# Side-chain substitutions in a minibinder against a Streptomyces DUF5675 protein

The target was a DUF5675 domain-containing protein from Streptomyces.

Target sequence: MSTLINAVDVRPRVYYRTIQIGPILFEQAPTEDEIVQIPGEGWSLTSSDNDFYPLVRLEVWDGPAPHPSGSWEYERTFRSPMADHLAVLDLGGVCYGELPLRPGHYHLRLLCRGRDHVEALLALDDPLEVWVVQLWPA

Starting binder sequence: GFREAVDELRRLARERLADPDPEVARLARILLRILEREEARGEDDPERADRLAVGFAQAAERLRAARNLEEFREVMEQILEELNKNQ

Co-folded model of the target and the binder:
């Protein structure tokens, strides 16, 4: 049974349909079709819209993370080396939060939901788009 | 107009590619990619390009005067705000 070591929830403002996750700002800009781009040292997430505040949750576990409950529209798993932290950034380099990490190799599970909402659906409730990133040592 | 503003922003960003601060150089490369896409988009949507022209020209004036990473970031945020405002 795996234990959650740490987590952070942040609400980045989306510029140019881009949310970045990594130790430093990437030069990668979004492409029209790719939901996640992995340019080597981090990830660029393509949001469904601009100028809103999706929820991004980062979790680090001591072993394989349990799958989050509910329905997810997008899910991808991969392995990546990690430095001593992971940050959520916009294209201007603003950091919305970060998660300290022990350097090493990690398995990652990236999930997203709320992308296919009718865009005019201004739910007065919280976030229209949700990303979850789960990390555990490889 | 829009073309002139993009041309000036591109020129200024290219000057900063050699900046000794790697964060400034990184932001400059991102700006160049944004400008490339917006130039192409302006060919397909000239009305949007017209709406962006004044804000981009103002950003170019500020970028010309920017002296450090913090000021460069402020200009980047201004450009990104203009893009969000004129989707």
């Amino acid at each position: 049974m795996s234990t959650l070591i740490n987590a952070v929830d942040v609400r980045p403002r989306v510029y140019y349909r881009t949310i970045q996750i990594g130790p430093i700002l990437f030069e990668q800009a979004p492409t029209e079709d790719e939901i996640v781009q992995i340019p080597g040292e981090g990830w660029s997430l393509t949001s469904s819209d601009n100028d809103f505040y999706p929820l991004v949750r980062l979790e680090v576990w001591d072993g394989p993370a349990p799958h989050p409950s509910g329905s997810w529209e997008y899910e991808r798993t991969f392995r990546s080396p990690m430095a001593d932290h992971l940050a959520v950034l916009d294209l201007g380099g603003v950091c919305y939060g970060e998660l300290p990490l022990r350097p090493g190799h990690y398995h990652l599970r990236l999930l997203c939901r709320g992308r296919d909402h009718v865009e005019a659906l201004l739910a007065l409730d919280d976030p229209l788009e949700v990303w979850v990133v789960q990390l555990w040592p490889a | 107009g829009f073309r002139e503003a993009v041309d000036e922003l591109r020129r200024l960003a290219r000057e900063r590619l050699a900046d000794p601060d790697p964060e400034v150089a990184r932001l400059a490369r991102i700006l160049l990619r944004i400008l490339e896409r917006e130039e192409a988009r302006g060919e397909d949507d000239p009305e949007r390009a017209d709406r962006l022209a004044v804000g981009f020209a103002q950003a170019a004036e500020r970028l010309r005067a920017a002296r450090n990473l913090e000021e460069f970031r402020e200009v980047m945020e201004q450009i990104l705000e203009e893009l969000n405002k004129n989707q």

All structures and changes in binding described here were computed predictions, not laboratory measurements.

## Helices 2 and 4 around target Y15 and Y16

The first variant carried E81D, in binder helix 4, and left the modelled interface essentially unchanged. Aspartate kept the salt bridge to target R13 and the hydrogen bond to target Y15, but no longer lay against that tyrosine. The carboxylate therefore seemed more important than the length of its linker. The starting sequence remained the working design.

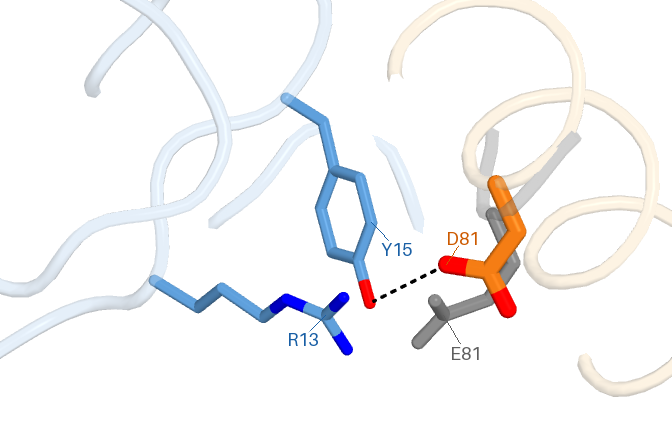
E81D beside target R13 and Y15, with the old side chain gray, the new one orange and target residues blue, as in all close-ups. Throughout, dashed lines are the polar contacts of just the one model drawn; some don't hold up in repeat predictions, and the text doesn't count them.

With E38K, E77N and N84S together, the modelled interface deteriorated sharply, and the binder could not be placed reliably. In helix 2, E38 had rested against target Y16 and hydrogen-bonded to it, a bond lysine cannot accept. In helix 4, N84 had bonded to the backbone of target V14 and touched Y15 and D51, perhaps beyond a serine's reach, whereas E77 had only grazed target V94. The three effects could not be separated.

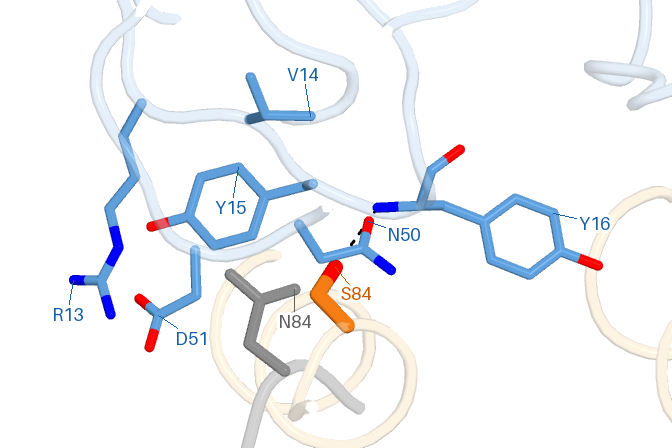
N84S among target R13, V14, Y15, Y16, N50 and D51.

The combination of R33K, E38A, R73K and Q87R came out far behind in the prediction, with no dependable binding arrangement. R33 in helix 2 had hydrogen-bonded to the backbone of target E27, while R73 in helix 4 and Q87 in the terminal loop had been peripheral. Alanine removed the carboxylate with which E38 engaged target Y16, a plausible but unproven cause.

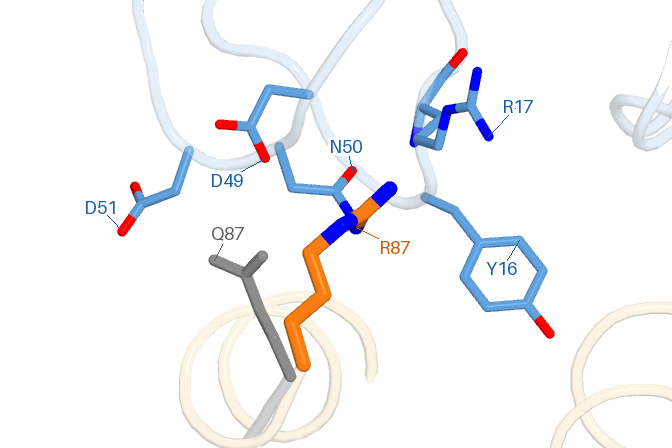
Q87R near target Y16, R17, D49, N50 and D51, with the variant laid onto the earlier design's pose.

L80V alone was greatly inferior by the score. The leucine, in helix 4, had nestled against target Y15 and L91, but with valine the position of the binder became uncertain. Being shorter and branched near the backbone, valine probably failed to fill this hydrophobic site, and it is also less suited to a helix.

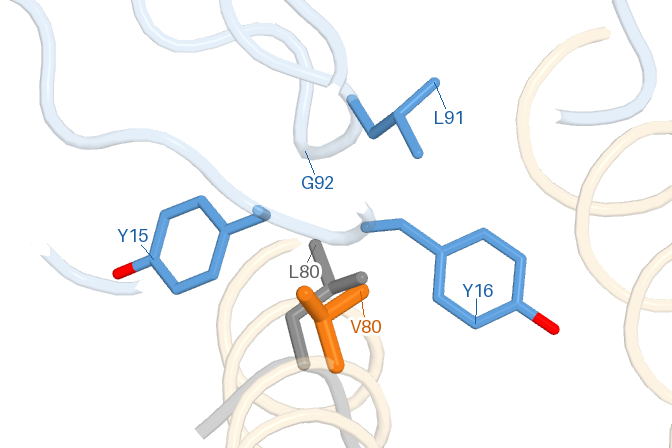
L80V with target Y15, Y16, L91 and G92.

On substitution of I30T in helix 2, the modelled interface improved. Isoleucine had contacted target L25 and E27, whereas threonine met target L91. Binder R26 gave up its contacts with target L25 and E27 for a hydrogen bond to Q20, binder L27 left target L25, and binder R29 formed a salt bridge with target E41. The smaller side chain may have let the helix settle differently. This variant became the working design.

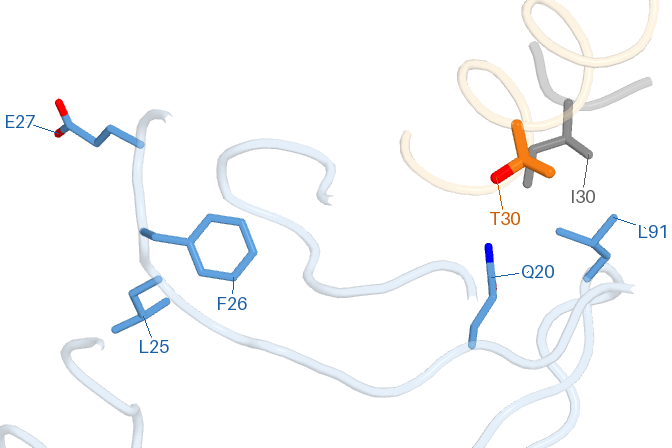
I30T with target Q20, L25, F26, E27 and L91.

A variant bearing I34V, E38H and R73K fell far behind the working design in the prediction and lacked a credible docking position. I34 and E38 in helix 2 had both leaned on target Y16, while R73 had merely brushed target G92 and G93. Trimming the isoleucine while removing the carboxylate may have left the tyrosine poorly supported.

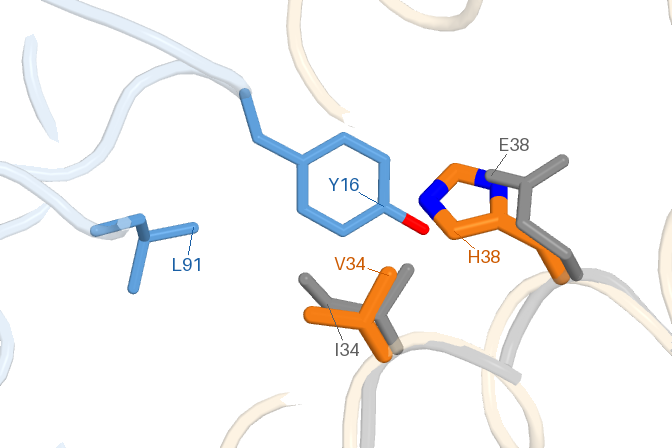
I34V and E38H near target Y16 and L91, with the variant laid onto the earlier design's pose.

T30Q, R33Q and N84E together caused a severe deterioration of the modelled interface, leaving no trustworthy contacts to examine. T30 had touched target L91, R33 had by then paired with target E41, and N84 had bonded to the backbone of target V14. Glutamate lacks the hydrogen-bond donor of asparagine and would bring negative charge near target D51, although the two helix 2 substitutions could equally have contributed.

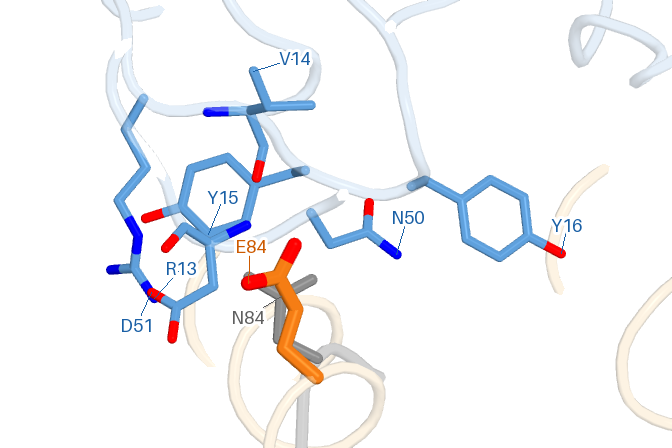
N84E among target R13, V14, Y15, Y16, N50 and D51.

The helix 4 substitutions E77H, E81Q and N84T proved inferior by the score. Unlike the glutamate before it, H77 reached target Y15, G92 and V94 and hydrogen-bonded to D90. However, Q81 lost its polar bonds to target R13 and Y15, and T84 touched target N50 and D51 without bonding to the V14 backbone. These losses apparently outweighed the histidine's new contacts, and the working design was retained.

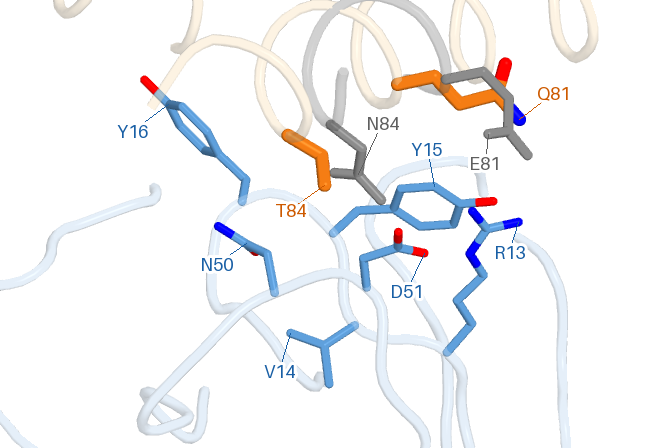
N84T and E81Q with target R13, V14, Y15, Y16, N50 and D51.

## Helix 2, its neighbors and the target surface near L25 and G92

L27M, in helix 2, came out behind in the prediction. Leucine had sat against target G92, which methionine scarcely reached, and binder R26 lost its hydrogen bond to target Q20. Glycine leaves the backbone exposed, and a branched leucine may have covered that surface better than a flexible, linear methionine.

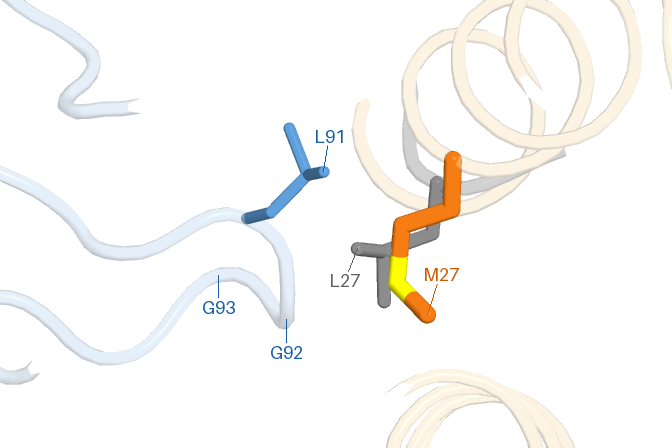
L27M beside target L91, G92 and G93.

When R29F, I34E and L83I were introduced, the modelled interface deteriorated drastically and no reliable complex emerged. Phenylalanine could not reproduce the salt bridge from R29 to target E41. I34 in helix 2 and L83 in helix 4 had both flanked target Y16, so a charge at one position and altered branching at the other may have disturbed the nonpolar surroundings of its ring.

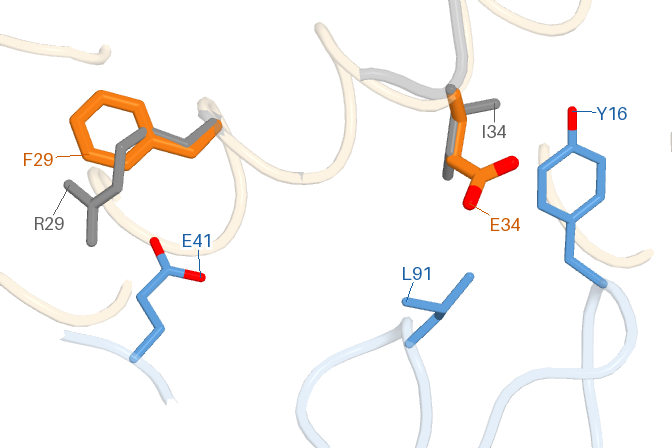
I34E and R29F near target Y16, E41 and L91, with the variant laid onto the earlier design's pose.

The charge reversal R3E, in helix 1, was inferior by the score. Neither side chain made lasting contact with the target, although binder R26 lost its bond to target Q20 and binder E81 no longer lay against target Y15. The contacts offered no direct explanation.

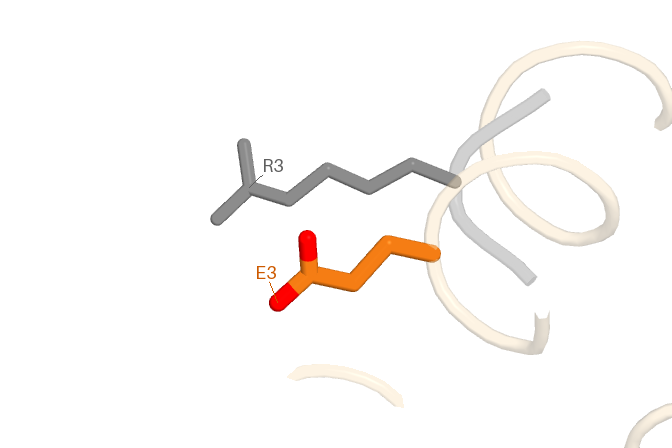
R3E, with no target residue close enough to be drawn.

With V24I, R37I, A49G and Q78I, the design came out ahead in the prediction. Only position 37, in helix 2, touched the target, where isoleucine preserved the contact with Y16 while removing a charge beside the ring. Binder R26 returned from target Q20 to L25, and binder R73 gained a hydrogen bond to the backbone of target G93, while binder R29 lost its salt bridge to target E41. No substitution could be credited individually, and all four entered the working design.

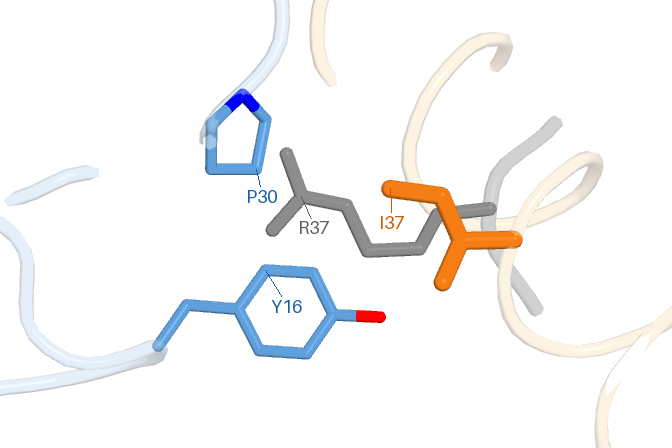
R37I with target Y16 and P30.

## Helix 4 and the target surface from R13 to G93

In this new background, E81D again made no appreciable difference to the modelled interface. Aspartate held the salt bridge to target R13 and the hydrogen bond to Y15 while giving up the closer packing against that tyrosine. Binder R29 reached target L25, and binder I34 and I37 reached target F26, without evident benefit. The working design kept E81.

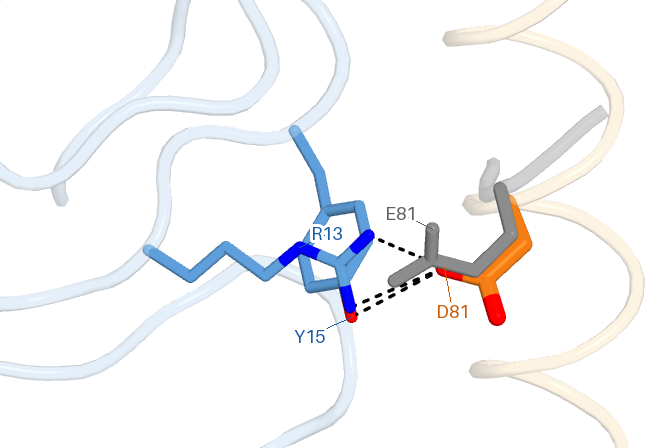
E81D beside target R13 and Y15.

The helix 2 set of L27V, I34A and E38Q finished far behind in the prediction, with the binder's placement unresolved. L27 had contacted target L25 and G92, and I34 and E38 had both met target Y16. Shrinking two hydrophobic side chains probably removed useful packing, and glutamine may have been a weaker partner than glutamate for the tyrosine hydroxyl.

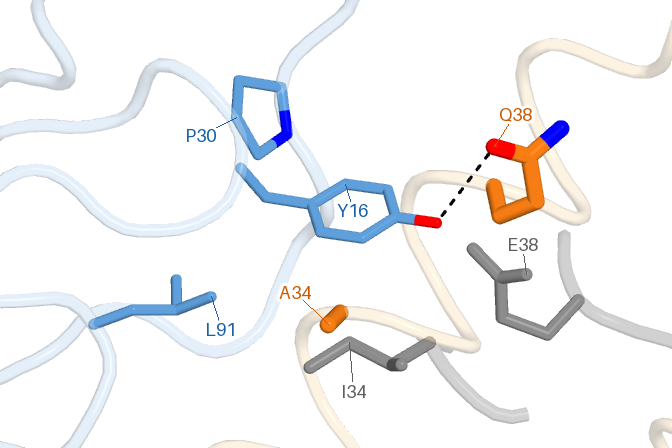
I34A and E38Q with target Y16, P30 and L91.

E38D, R73E, E81Q and Q87K made the modelled interface deteriorate greatly, and the binder shifted on the target. D38 still bonded to target Y16, and K87 gained a salt bridge to target D49 and a hydrogen bond to the S48 backbone. Against this, E73 lost the bond to target G93, Q81 detached from target R13 and Y15, and binder L27 and T30 left target G92 and L91, respectively. The new terminal contacts evidently did not compensate.

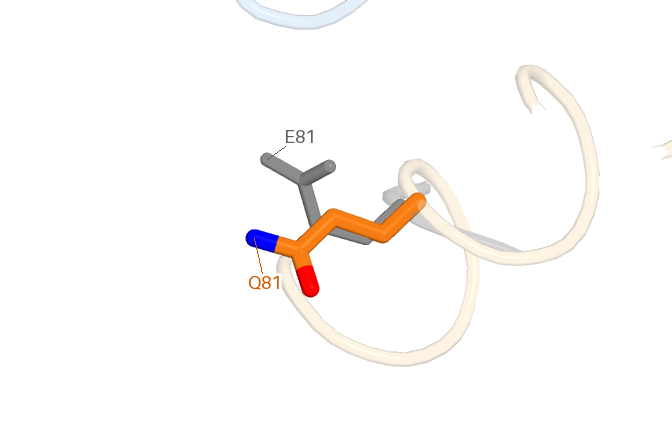
E81Q, with the old binder laid onto the new pose and no target residue close enough to be drawn.

By itself, R73Y in helix 4 was far inferior by the score. Tyrosine lay over target G92 and G93 but did not retain the arginine's hydrogen bond to the G93 backbone, and binder L27 lost contact with target G92. A long, flexible donor seemed to suit this exposed backbone better than a rigid ring, which may have displaced the leucine.

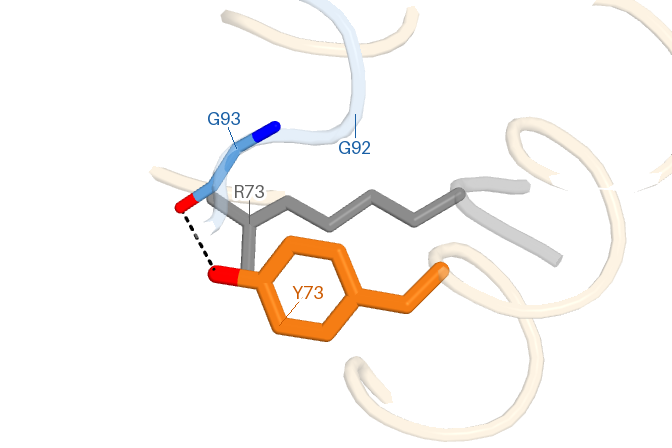
R73Y against target G92 and G93.

Combining R62A, E81D and E82Q improved the modelled interface, and the variant became the working design. Positions 62 in helix 3 and 82 in helix 4 stayed clear of the target, while D81 maintained the bonds to target R13 and Y15. Binder R26 moved from target L25 to P23 and bonded to the I24 backbone, and binder R29 took its place against target L25. Since E81D alone had been neutral, the gain presumably depended on one or both of the other substitutions, by a route the contacts did not reveal.

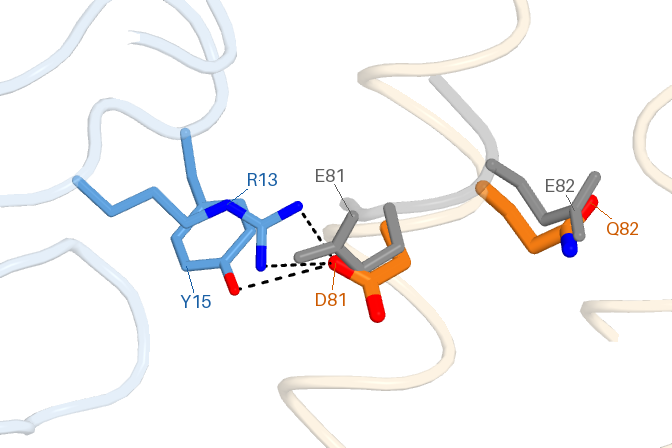
E81D and E82Q with target R13 and Y15.

## The complex and the preferences of the target

This design was the best overall, far ahead of the start in the prediction and with a confidently modelled interface. It carried V24I, I30T, R37I, A49G, R62A, Q78I, E81D and E82Q.

Final binder sequence: GFREAVDELRRLARERLADPDPEIARLARTLLRILEIEEARGEDDPERGDRLAVGFAQAAEALRAARNLEEFREVMEIILDQLNKNQ

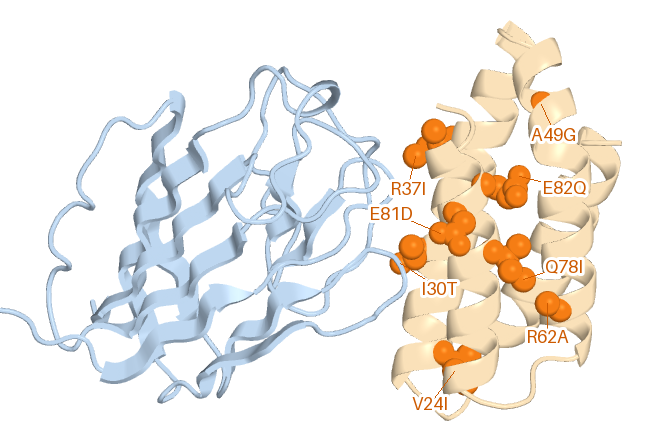
The whole final complex, with the target pale blue, the binder pale orange and side chains that differ from the start as orange spheres.

The predictions favored a largely nonpolar contact surface on binder helices 2 and 4. Leucine was preferred to valine at binder position 80, against target Y15 and L91, and to methionine at 27, against target G92. Threonine was preferred to isoleucine at 30, where it ultimately met target F26 and L91. Binder I34, I37 and L83 completed the packing around target Y16, F26 and L91, although they were tested only in combinations.

Around this surface, the predictions favored specific polar partners. Binder R73 supplied a donor to the backbone of target G93, and either acidic residue at 81 engaged target R13 and Y15. Binder E38 bonded to target Y16 and binder N84 to the backbone of target V14. Every variant altering either of these two fell behind, though always with other substitutions present.

The predictions argued most clearly against shortening binder L80 or placing tyrosine at 73, and more tentatively against shrinking or charging I34 or neutralizing position 81. They did not favor new peripheral contacts obtained at the expense of the established bonds to target R13, V14, Y15 and G93.